Student: The target is ClpS, the ATP-dependent Clp protease adapter protein from an unclassified Rhizobium, possibly just one domain of it. The site spans helices and neighbouring loops, and the binder is an antibody Fv.

Target sequence: MSDNDIALKPKARSKPKLDRPKLYKVILVNDDFTPREFVIMVLKAVFRMSEETGYRVMLTAHKLGTSVVVVCAKDIAETKAKEAVDFGKEAGFPLMFVTEPEE

Starting Fv: VH: EVQLQESGPSLVKPSQTLSLTCSVTGDSVRKGLWNWIRKFPGNKLEYMGYIFRIGFTSYNPSLESRISITRDTSKNQYYLQLNSVTTEDTATYFCARLARAGGEDYWGQGTTLTVSS VL: QAVVTQESALTTSPGETVTLTCRSSTGAITKRQYINWVQEKPDHLFTGLIGGTSIRFPGVPARFSGSLIGDKAALTITGAQTEDEAIYFCALRDWDGPVFGGGTKLTVL

Here is the predicted structure of the unmutated complex.
């Protein structure tokens, strides 16, 4: 078997990366009731942020109304947004993340 | 069908640590937000704090230097520890599963703890 | 932290409509805030009544309703019954968890 049989099939590989699905933002929406430490905990647990980055994202949402959390593929964005919202629902907070296309 | 039951000593001396257990049936302490609340003589309620999944805790700022809430998911219990108690910590202590809008509140029956020399 | 204020005591009669109120020191209570109402009967029997300001918990009689009236949250008992004699606490959901009011002792004569 040739070790280069996949790498040497150029017609199938010329532009598949450029045809990949559009990227989506996951957006934290501010609310005045979810504790700040809880928001940071969700950002760390679901989105793998450091505490410092989570604090900055939470503060941006507080000041500006929203903050972009991550940009990724649609399926991942929707899954992560739902997971984060479900943390809030389980704890009884109105924590909200939404998704929208980057373009 | 969720039931909560407080247990622990009824008397603690000043400067000691108060330790209480909440035993839960009908749901898992691994999920949800599990609270401690106390009621003072004179009918004043004070929210003390909670524990949430992955061990996340949040405490009333007035107690933050003295309080610890922990859990043991294998026993389906969660715990209150309050350090350096004074006679002002004499109260009836409740564990509770509180709902925001959906679901249902569940309260324990309460356990009265007296701090006295 | 907010101070939550309730009437200390109210008296009503069977069949009457009575409204208990809950006020926050930090300003008007709005739909963006969550007010819970809980009933305490003798021997520390706490029963949740209302969550999310206006949503009855399962099993709570329909005579209990929650609302906003002006700057305050309100618990209305339409057609009070003798078993409604109890202490009623409101709780304002805030950044640091629920803040309880001082409780209203409702007497039904």
């Amino acid at each position: 078997m040739s070790d280069n049989d996949i790498a040497l099939k150029p017609k199938a590989r010329s532009k598949p990366k450029l045809d990949r699905p559009k990227l989506y933002k996951v957006i934290l929406v501010n609310d005045d009731f979810t504790p700040r430490e809880f928001v940071i905990m969700v950002l760390k647990a679901v989105f793998r942020m450091s505490e410092e980055t989570g604090y900055r994202v939470m503060l941006t949402a507080h000041k500006l109304g929203t903050s972009v959390v991550v940009v990724c593929a649609k399926d991942i964005a929707e899954t992560k947004a739902k997971e984060a919202v479900d943390f809030g629902k389980e704890a009884g907070f109105p924590l909200m993340f939404v998704t929208e296309p980057e373009e | 069908e969720v039931q909560l039951q407080e247990s622990g000593p009824s008397l603690v001396k000043p400067s000691q640590t108060l330790s209480l257990t909440c035993s839960v049936t009908g749901d898992s302490v691994r999920k949800g937000l599990w609270n401690w609340i106390r009621k003072f003589p004179g009918n004043k309620l004070e929210y003390m704090g909670y524990i949430f999944r992955i061990g996340f805790t949040s405490y009333n700022p007035s107690l933050e230097s003295r309080i610890s809430i922990t859990r043991d998911t294998s026993k389906n219990q969660y715990y209150l520890q309050l350090n350096s108690v004074t006679t002002e910590d004499t109260a009836t202590y409740f564990c509770a599963r509180l709902a925001r809008a959906g679901g249902e509140d569940y309260w324990g029956q309460g356990t009265t703890l007296t701090v006295s020399s | 932290q907010a101070v939550v204020t309730q009437e200390s005591a109210l008296t009503t009669s069977p069949g009457e409509t009575v409204t208990l109120t809950c006020r926050s020191s930090t300003g008007a209570i709005t739909k963006r805030q969550y007010i819970n109402w809980v009933q305490e009967k003798p021997d520390h029997l706490f029963t949740g009544l209302i969550g999310g300001t206006s949503i009855r918990f399962p099993g709570v009689p329909a005579r209990f309703s929650g609302s906003l009236i002006g700057d305050k949250a309100a618990l209305t008992i339409t057609g009070a019954q003798t078993e409604d004699e109890a202490i009623y606490f409101c709780a304002l959901r805030d950044w640091d968890g629920p803040v309880f009011g001082g409780g209203t002792k409702l007497t039904v004569l």

How do they meet?

Tutor: Every structure and binding effect here is computed, not measured. Numbering runs sequentially along each chain. In CDR-H2, heavy-chain F52 and F56 cover a helical patch around target F38 and M41, while heavy-chain R53 forms a salt bridge with target E90. Heavy-chain R100 rests on the target loop at G92 and F93, and light-chain R32 pairs with target D32.

Student: Is heavy-chain Y50V/I54N with light-chain R32K likely to make the binder stickier?

Tutor: No, likely far less sticky. In the starting design, heavy-chain Y50 grazes target F38 and F93, heavy-chain I54 grazes target M41 and A45, and light-chain R32 makes its salt bridge. The mutant cannot be placed reliably, so no single mutation takes the blame.

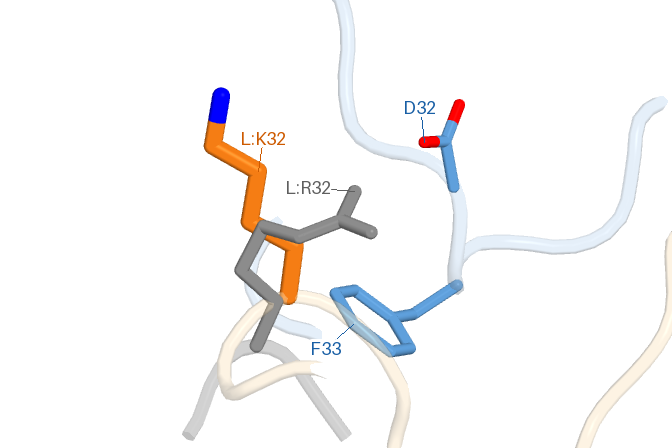
Light-chain R32K beside target D32 and F33, with the old side chain gray, the new one orange and target residues blue. These views use one predicted model apiece and draw its polar contacts as dashes; the description keeps to bonds found in a majority of the models.

Student: Give me a call on heavy-chain K31S/I54F: keep, cut, or indifferent?

Tutor: Indifferent; predicted binding is about flat, so the starting design remains the current lead. Serine only brushes target E90, where lysine packed, while the larger phenylalanine settles against target M41, A45 and F87. A loss and a gain may cancel, or neither may matter much.

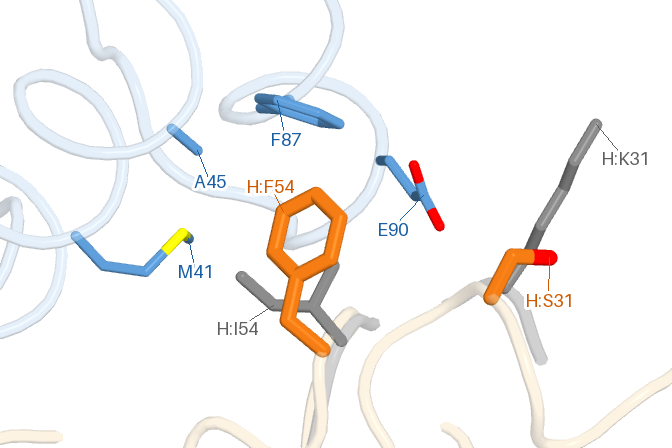
Heavy-chain K31S/I54F with target M41, A45, F87 and E90.

Student: What would you expect heavy-chain F52W/F56K to do to binding strength?

Tutor: Probably weaken it greatly. Heavy-chain F52 lies against target F38, M41, F87, E90 and A91, and heavy-chain F56 against target E37, F38 and M41. No dependable pose emerges, but tryptophan may crowd this largely greasy patch, and lysine would cover it poorly.

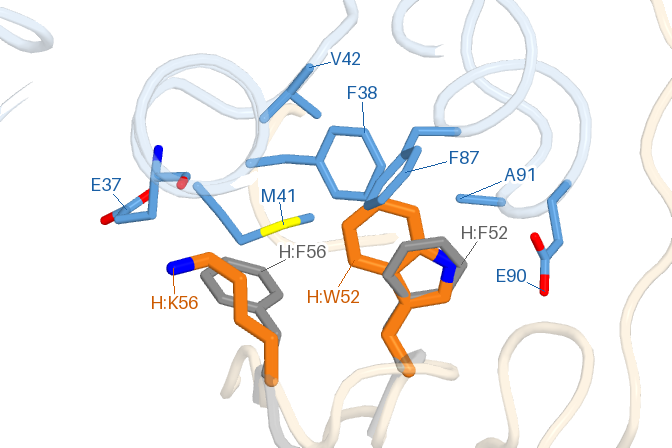
Heavy-chain F52W/F56K laid onto the earlier pose, near target E37, F38, M41 and F87.

Student: Does the heavy-chain G32R/Y50I mutant bind less well than the current lead?

Tutor: Yes, far less well by prediction, with no convincing bound arrangement. The backbone of heavy-chain G32 hydrogen-bonds to target E90, and a bulky arginine might distort that part of CDR-H1. Its effect cannot be separated from replacing the tyrosine near target F38 and F93.

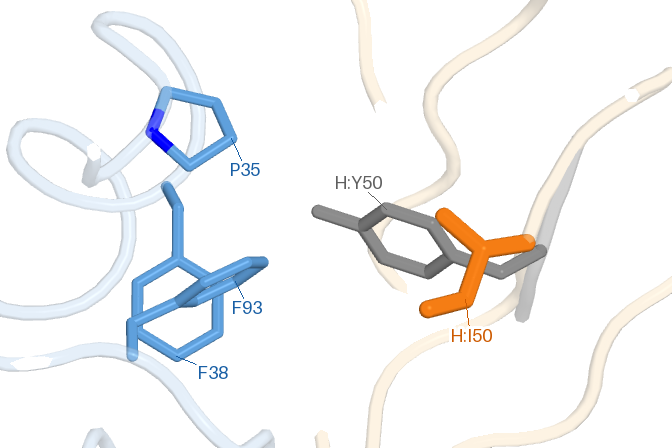
Heavy-chain Y50I laid onto the earlier pose, with target P35, F38 and F93.

Student: Is heavy-chain R100Y with light-chain Y34F likely to be stickier?

Tutor: Yes, likely stickier, and it becomes the current lead. Heavy-chain Y100 lies on target A91 and G92, where arginine lay on G92 and F93. Light-chain position 34 goes from grazing target F33 to packing against G92. Light-chain R93 gains a hydrogen bond to the target A91 backbone and contact with F93, although heavy-chain L33 and R53 lose packing on target F93 and E90, respectively. Flat rings may suit the exposed backbone around a glycine, but the credit belongs to the pair.

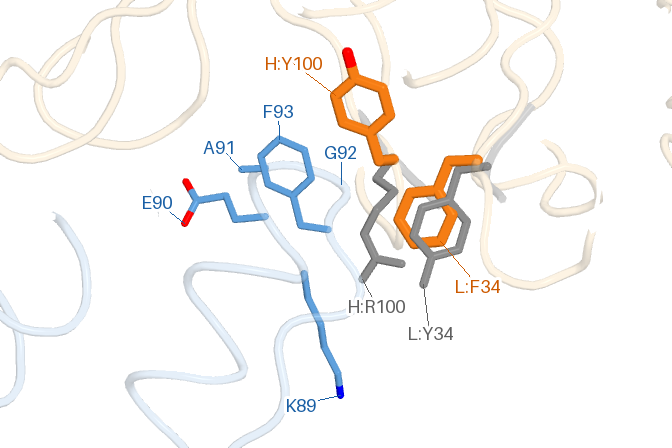
Heavy-chain R100Y and light-chain Y34F along target K89 to F93, with the old binder laid onto the new pose.

Student: Keep, cut, or indifferent on heavy-chain K31E/L33N?

Tutor: Cut; predicted binding worsens sharply. Heavy-chain K31 skims target E90, and heavy-chain L33 sits on target A91. The new contacts are uncertain, but glutamate could repel target E90, and asparagine is a poor partner for alanine's methyl group.

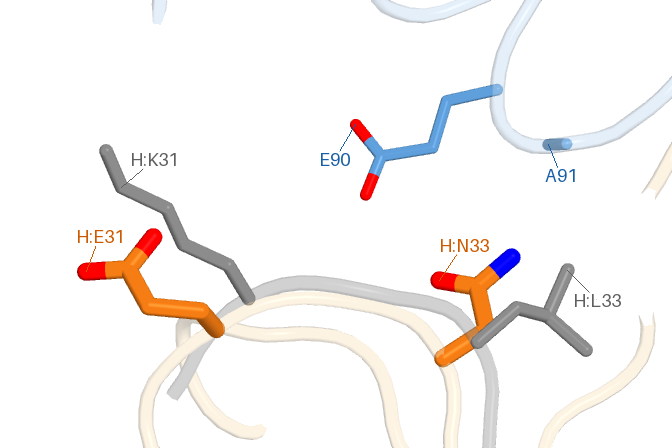
Heavy-chain K31E/L33N laid onto the earlier pose, beside target E90 and A91.

Student: What should heavy-chain G32P with light-chain R32E do to binding, if anything?

Tutor: Probably weaken it severely, leaving no trustworthy pose. Proline could disturb the backbone hydrogen bond from heavy-chain G32 to target E90. Light-chain R32 now rests on target F33, and glutamate there would bring negative charge near target D32. Either could be responsible.

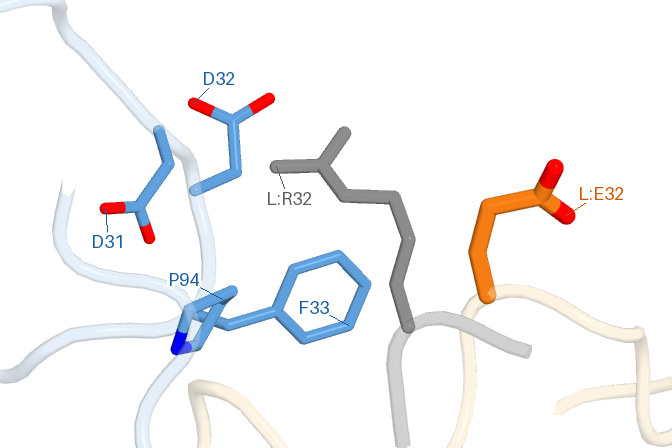
Light-chain R32E laid onto the earlier pose, with target D31, D32, F33 and P94.

Student: Does heavy-chain Y50F/F52I with light-chain R93Y bind less well than the current lead?

Tutor: Yes, it is predicted to bind far less well, and its placement is unresolved. Heavy-chain Y50 loses just a hydroxyl, but heavy-chain F52 loses the ring lying between target F38 and F87. Light-chain R93 gives up the side chain that reaches target A91 and F93. Those last two seem the likelier causes.

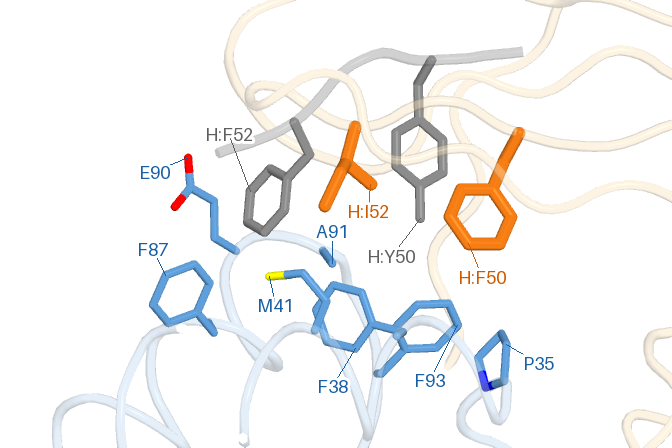
Heavy-chain Y50F/F52I among target F38, M41, F87 and F93.

Student: Is heavy-chain L33S with light-chain R32I likely to add stickiness?

Tutor: No, it is likely much less sticky. Small, polar serine may fail to replace leucine on target A91, and branched isoleucine may not reach target F33 as arginine does. Without a credible pose, both remain guesses.

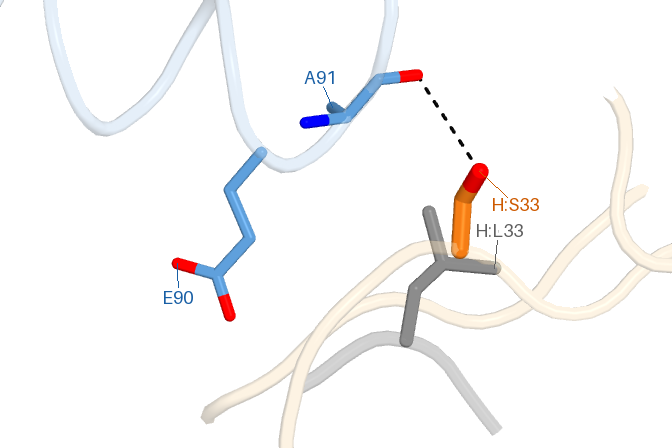
Heavy-chain L33S beside target E90 and A91.

Student: What is your call on heavy-chain A99N with light-chain R32K/W95K?

Tutor: Keep; predicted binding improves, and all three enter the current lead. Heavy-chain N99 brushes target E90, where alanine had no steady contact. Light-chain K32 preserves the packing on target F33, while light-chain K95 only skims target F33 and P35, replacing tryptophan's firmer contact with P35. These contacts do not readily explain the gain.

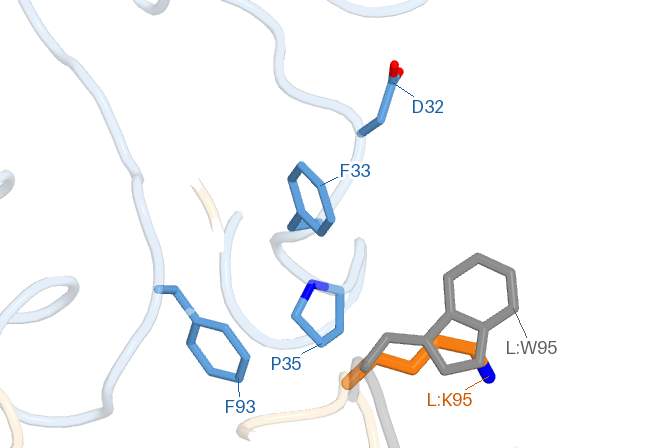
Light-chain W95K with target D32, F33, P35 and F93.

Student: What do you expect from heavy-chain F52L/F56P with light-chain D94E?

Tutor: Probably much weaker binding, with no settled pose. Both rings over target F38 and M41 disappear, and proline may also bend CDR-H2. That seems more consequential than lengthening light-chain D94, which hardly reaches target F93.

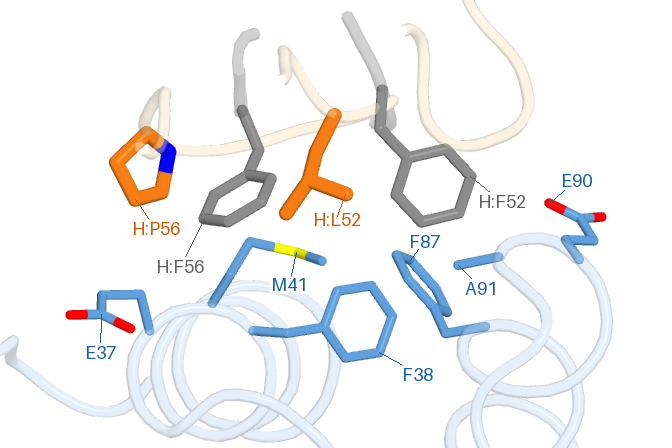
Heavy-chain F52L/F56P near target E37, F38, M41 and F87.

Student: Does heavy-chain Y100N with light-chain F34G bind less well than the current lead?

Tutor: Yes, less well in the prediction. Heavy-chain Y100 covers target E90, A91 and G92, with a backbone-to-backbone hydrogen bond to E90. Asparagine bonds to the target A91 backbone but packs only against G92. Glycine gives up the light-chain ring's contact with target G92 and F93. Light-chain R93 shifts its hydrogen bond from target A91 to G92 and leaves F93, while heavy-chain A101 stops packing against target K89. Thinner coverage of this stretch may explain the decline.

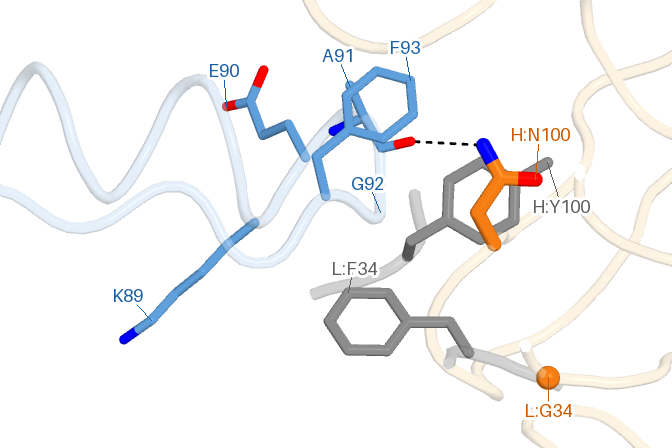
Heavy-chain Y100N and light-chain F34G along target K89 to F93.

Student: Is heavy-chain Y100L with light-chain Q33N likely to be stickier?

Tutor: No, likely less sticky. Leucine merely grazes target G92, and heavy-chain I54 loses its packing on target A45. Light-chain N33 meets target F33 as glutamine did, so the missing tyrosine ring is the more plausible cause.

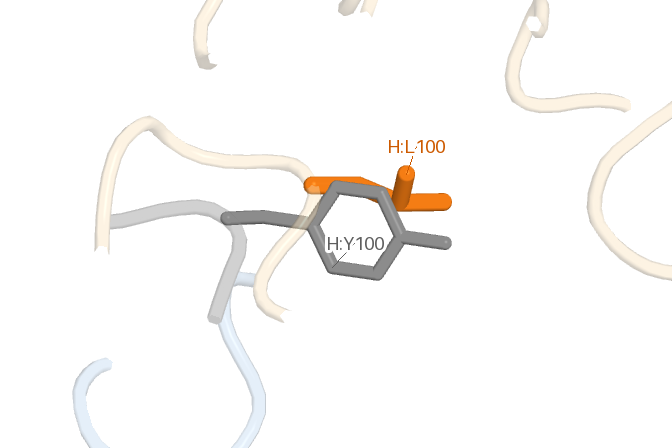
Heavy-chain Y100L, with the old binder laid onto the new pose and no target residue close enough to draw.

Student: Keep, cut, or indifferent on heavy-chain L33A/S58N?

Tutor: Cut; computed binding is far worse. Alanine still touches target A91 as leucine did, heavy-chain N58 makes a faint new contact with target P35, and heavy-chain I54 slips off target A45. Such modest shifts do not account for so large a drop.

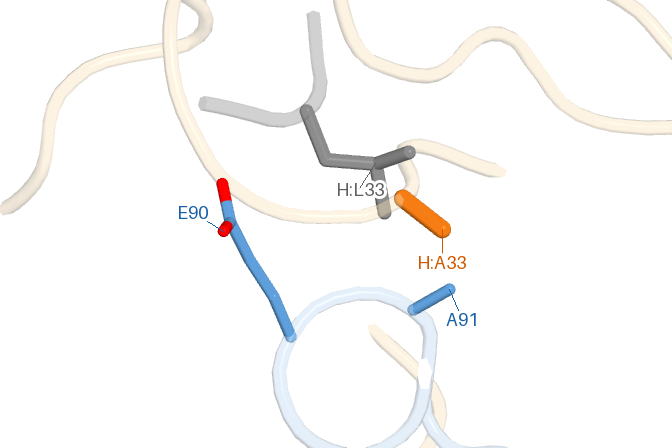
Heavy-chain L33A beside target E90 and A91.

Student: What would heavy-chain Y50E with light-chain F34T do to binding strength?

Tutor: Probably strengthen it, and this becomes the current lead. Heavy-chain E50 has no steady target contact, whereas tyrosine grazed target F38 and F93. Light-chain T34 just brushes target G92, whereas phenylalanine packed against G92 and F93. Direct contact shrinks at both positions, leaving the improvement unexplained.

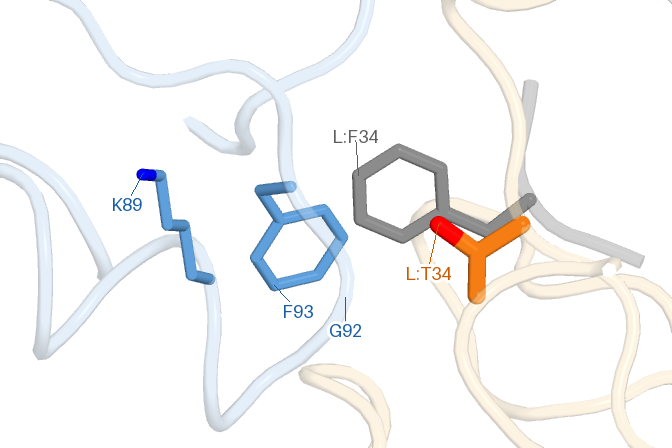
Light-chain F34T with target K89, G92 and F93.

Student: Does heavy-chain R53K/N99R with light-chain D94E bind less well than the current lead?

Tutor: No, about as well by prediction, so the lead stays. Heavy-chain K53 retains the packing on target F87 and the salt bridge to E90, suggesting either positive side chain serves. Heavy-chain position 99 loses its faint touch on target E90, and light-chain E94 still skims target F93. Light-chain K95 gains packing on target F33, while heavy-chain L33 and I54 lose theirs on target A91 and A45, and heavy-chain Y100 loses its backbone hydrogen bond.

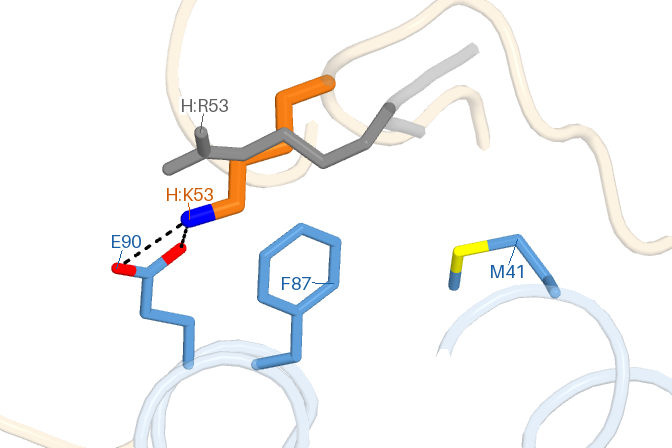
Heavy-chain R53K with target M41, F87 and E90.

Student: Is heavy-chain R53S/N99L with light-chain D94S likely to make the binder stickier?

Tutor: No, likely far less sticky, and it has no reliable pose. Serine at heavy-chain position 53 cannot form the salt bridge to target E90. That is a plausible cause, since the other two replaced residues touch the target only lightly, but it is not isolated.

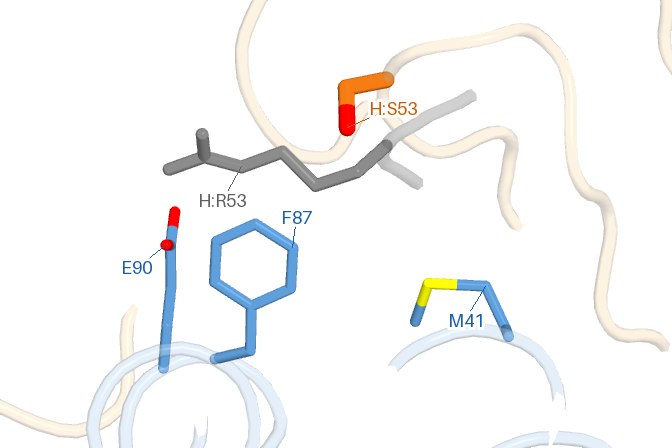
Heavy-chain R53S laid onto the earlier pose, with target M41, F87 and E90.

Student: Give me a call on light-chain K32R/K95W.

Tutor: Cut; predicted binding falls steeply. Light-chain K32 and K95 rest on target F33 and P35, respectively, and the mutant cannot be placed with confidence. Both mutations restore residues that earlier leads accommodated, so their effect probably depends on the surrounding sequence.

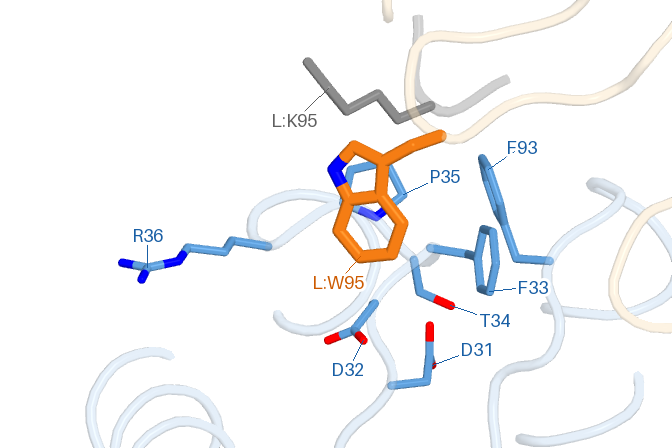
Light-chain K95W laid onto the earlier pose, near target D32, F33, P35 and R36.

Student: Which design comes out best overall?

Tutor: The one carrying heavy-chain Y50E/A99N/R100Y and light-chain R32K/Y34T/W95K. It is predicted to bind far better than the start, with moderate confidence in the modelled interface.

Final Fv: VH: EVQLQESGPSLVKPSQTLSLTCSVTGDSVRKGLWNWIRKFPGNKLEYMGEIFRIGFTSYNPSLESRISITRDTSKNQYYLQLNSVTTEDTATYFCARLNYAGGEDYWGQGTTLTVSS VL: QAVVTQESALTTSPGETVTLTCRSSTGAITKKQTINWVQEKPDHLFTGLIGGTSIRFPGVPARFSGSLIGDKAALTITGAQTEDEAIYFCALRDKDGPVFGGGTKLTVL

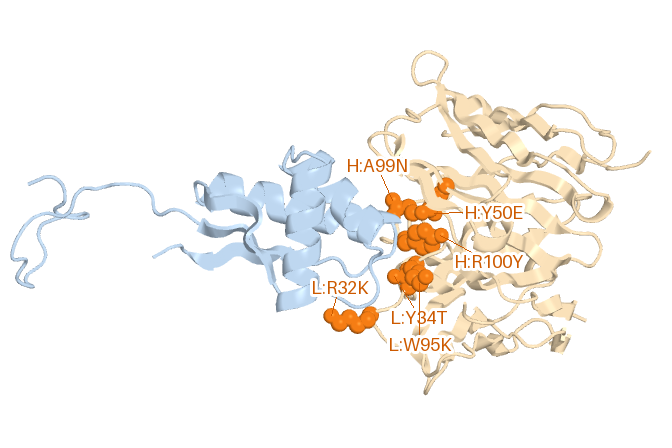
The whole final complex, with the target pale blue, the binder pale orange and side chains that differ from the start as orange spheres.

Student: What does this target want from a binder?

Tutor: On the helical patch around target F38, M41 and F87, the predictions favor phenylalanines at heavy-chain 52 and 56, with a hydrophobic neighbour at 54. Target E90 is best met by arginine or lysine at heavy-chain 53. Along target K89 to F93, they favor heavy-chain L33 for nonpolar packing, the ring of heavy-chain Y100, and hydrogen bonds to the target backbone from heavy-chain Y100 and A101 and light-chain R93. Near target F33 and P35, they favor lysines together at light-chain 32 and 95.

The predictions argue against replacing the CDR-H2 phenylalanines, removing the charge opposite target E90, shrinking heavy-chain L33 or Y100, or substituting heavy-chain G32. Each of these is inferred from combined mutations. Nor do they always reward more contact: the favored pairing of heavy-chain E50 and light-chain T34 scarcely meets the target.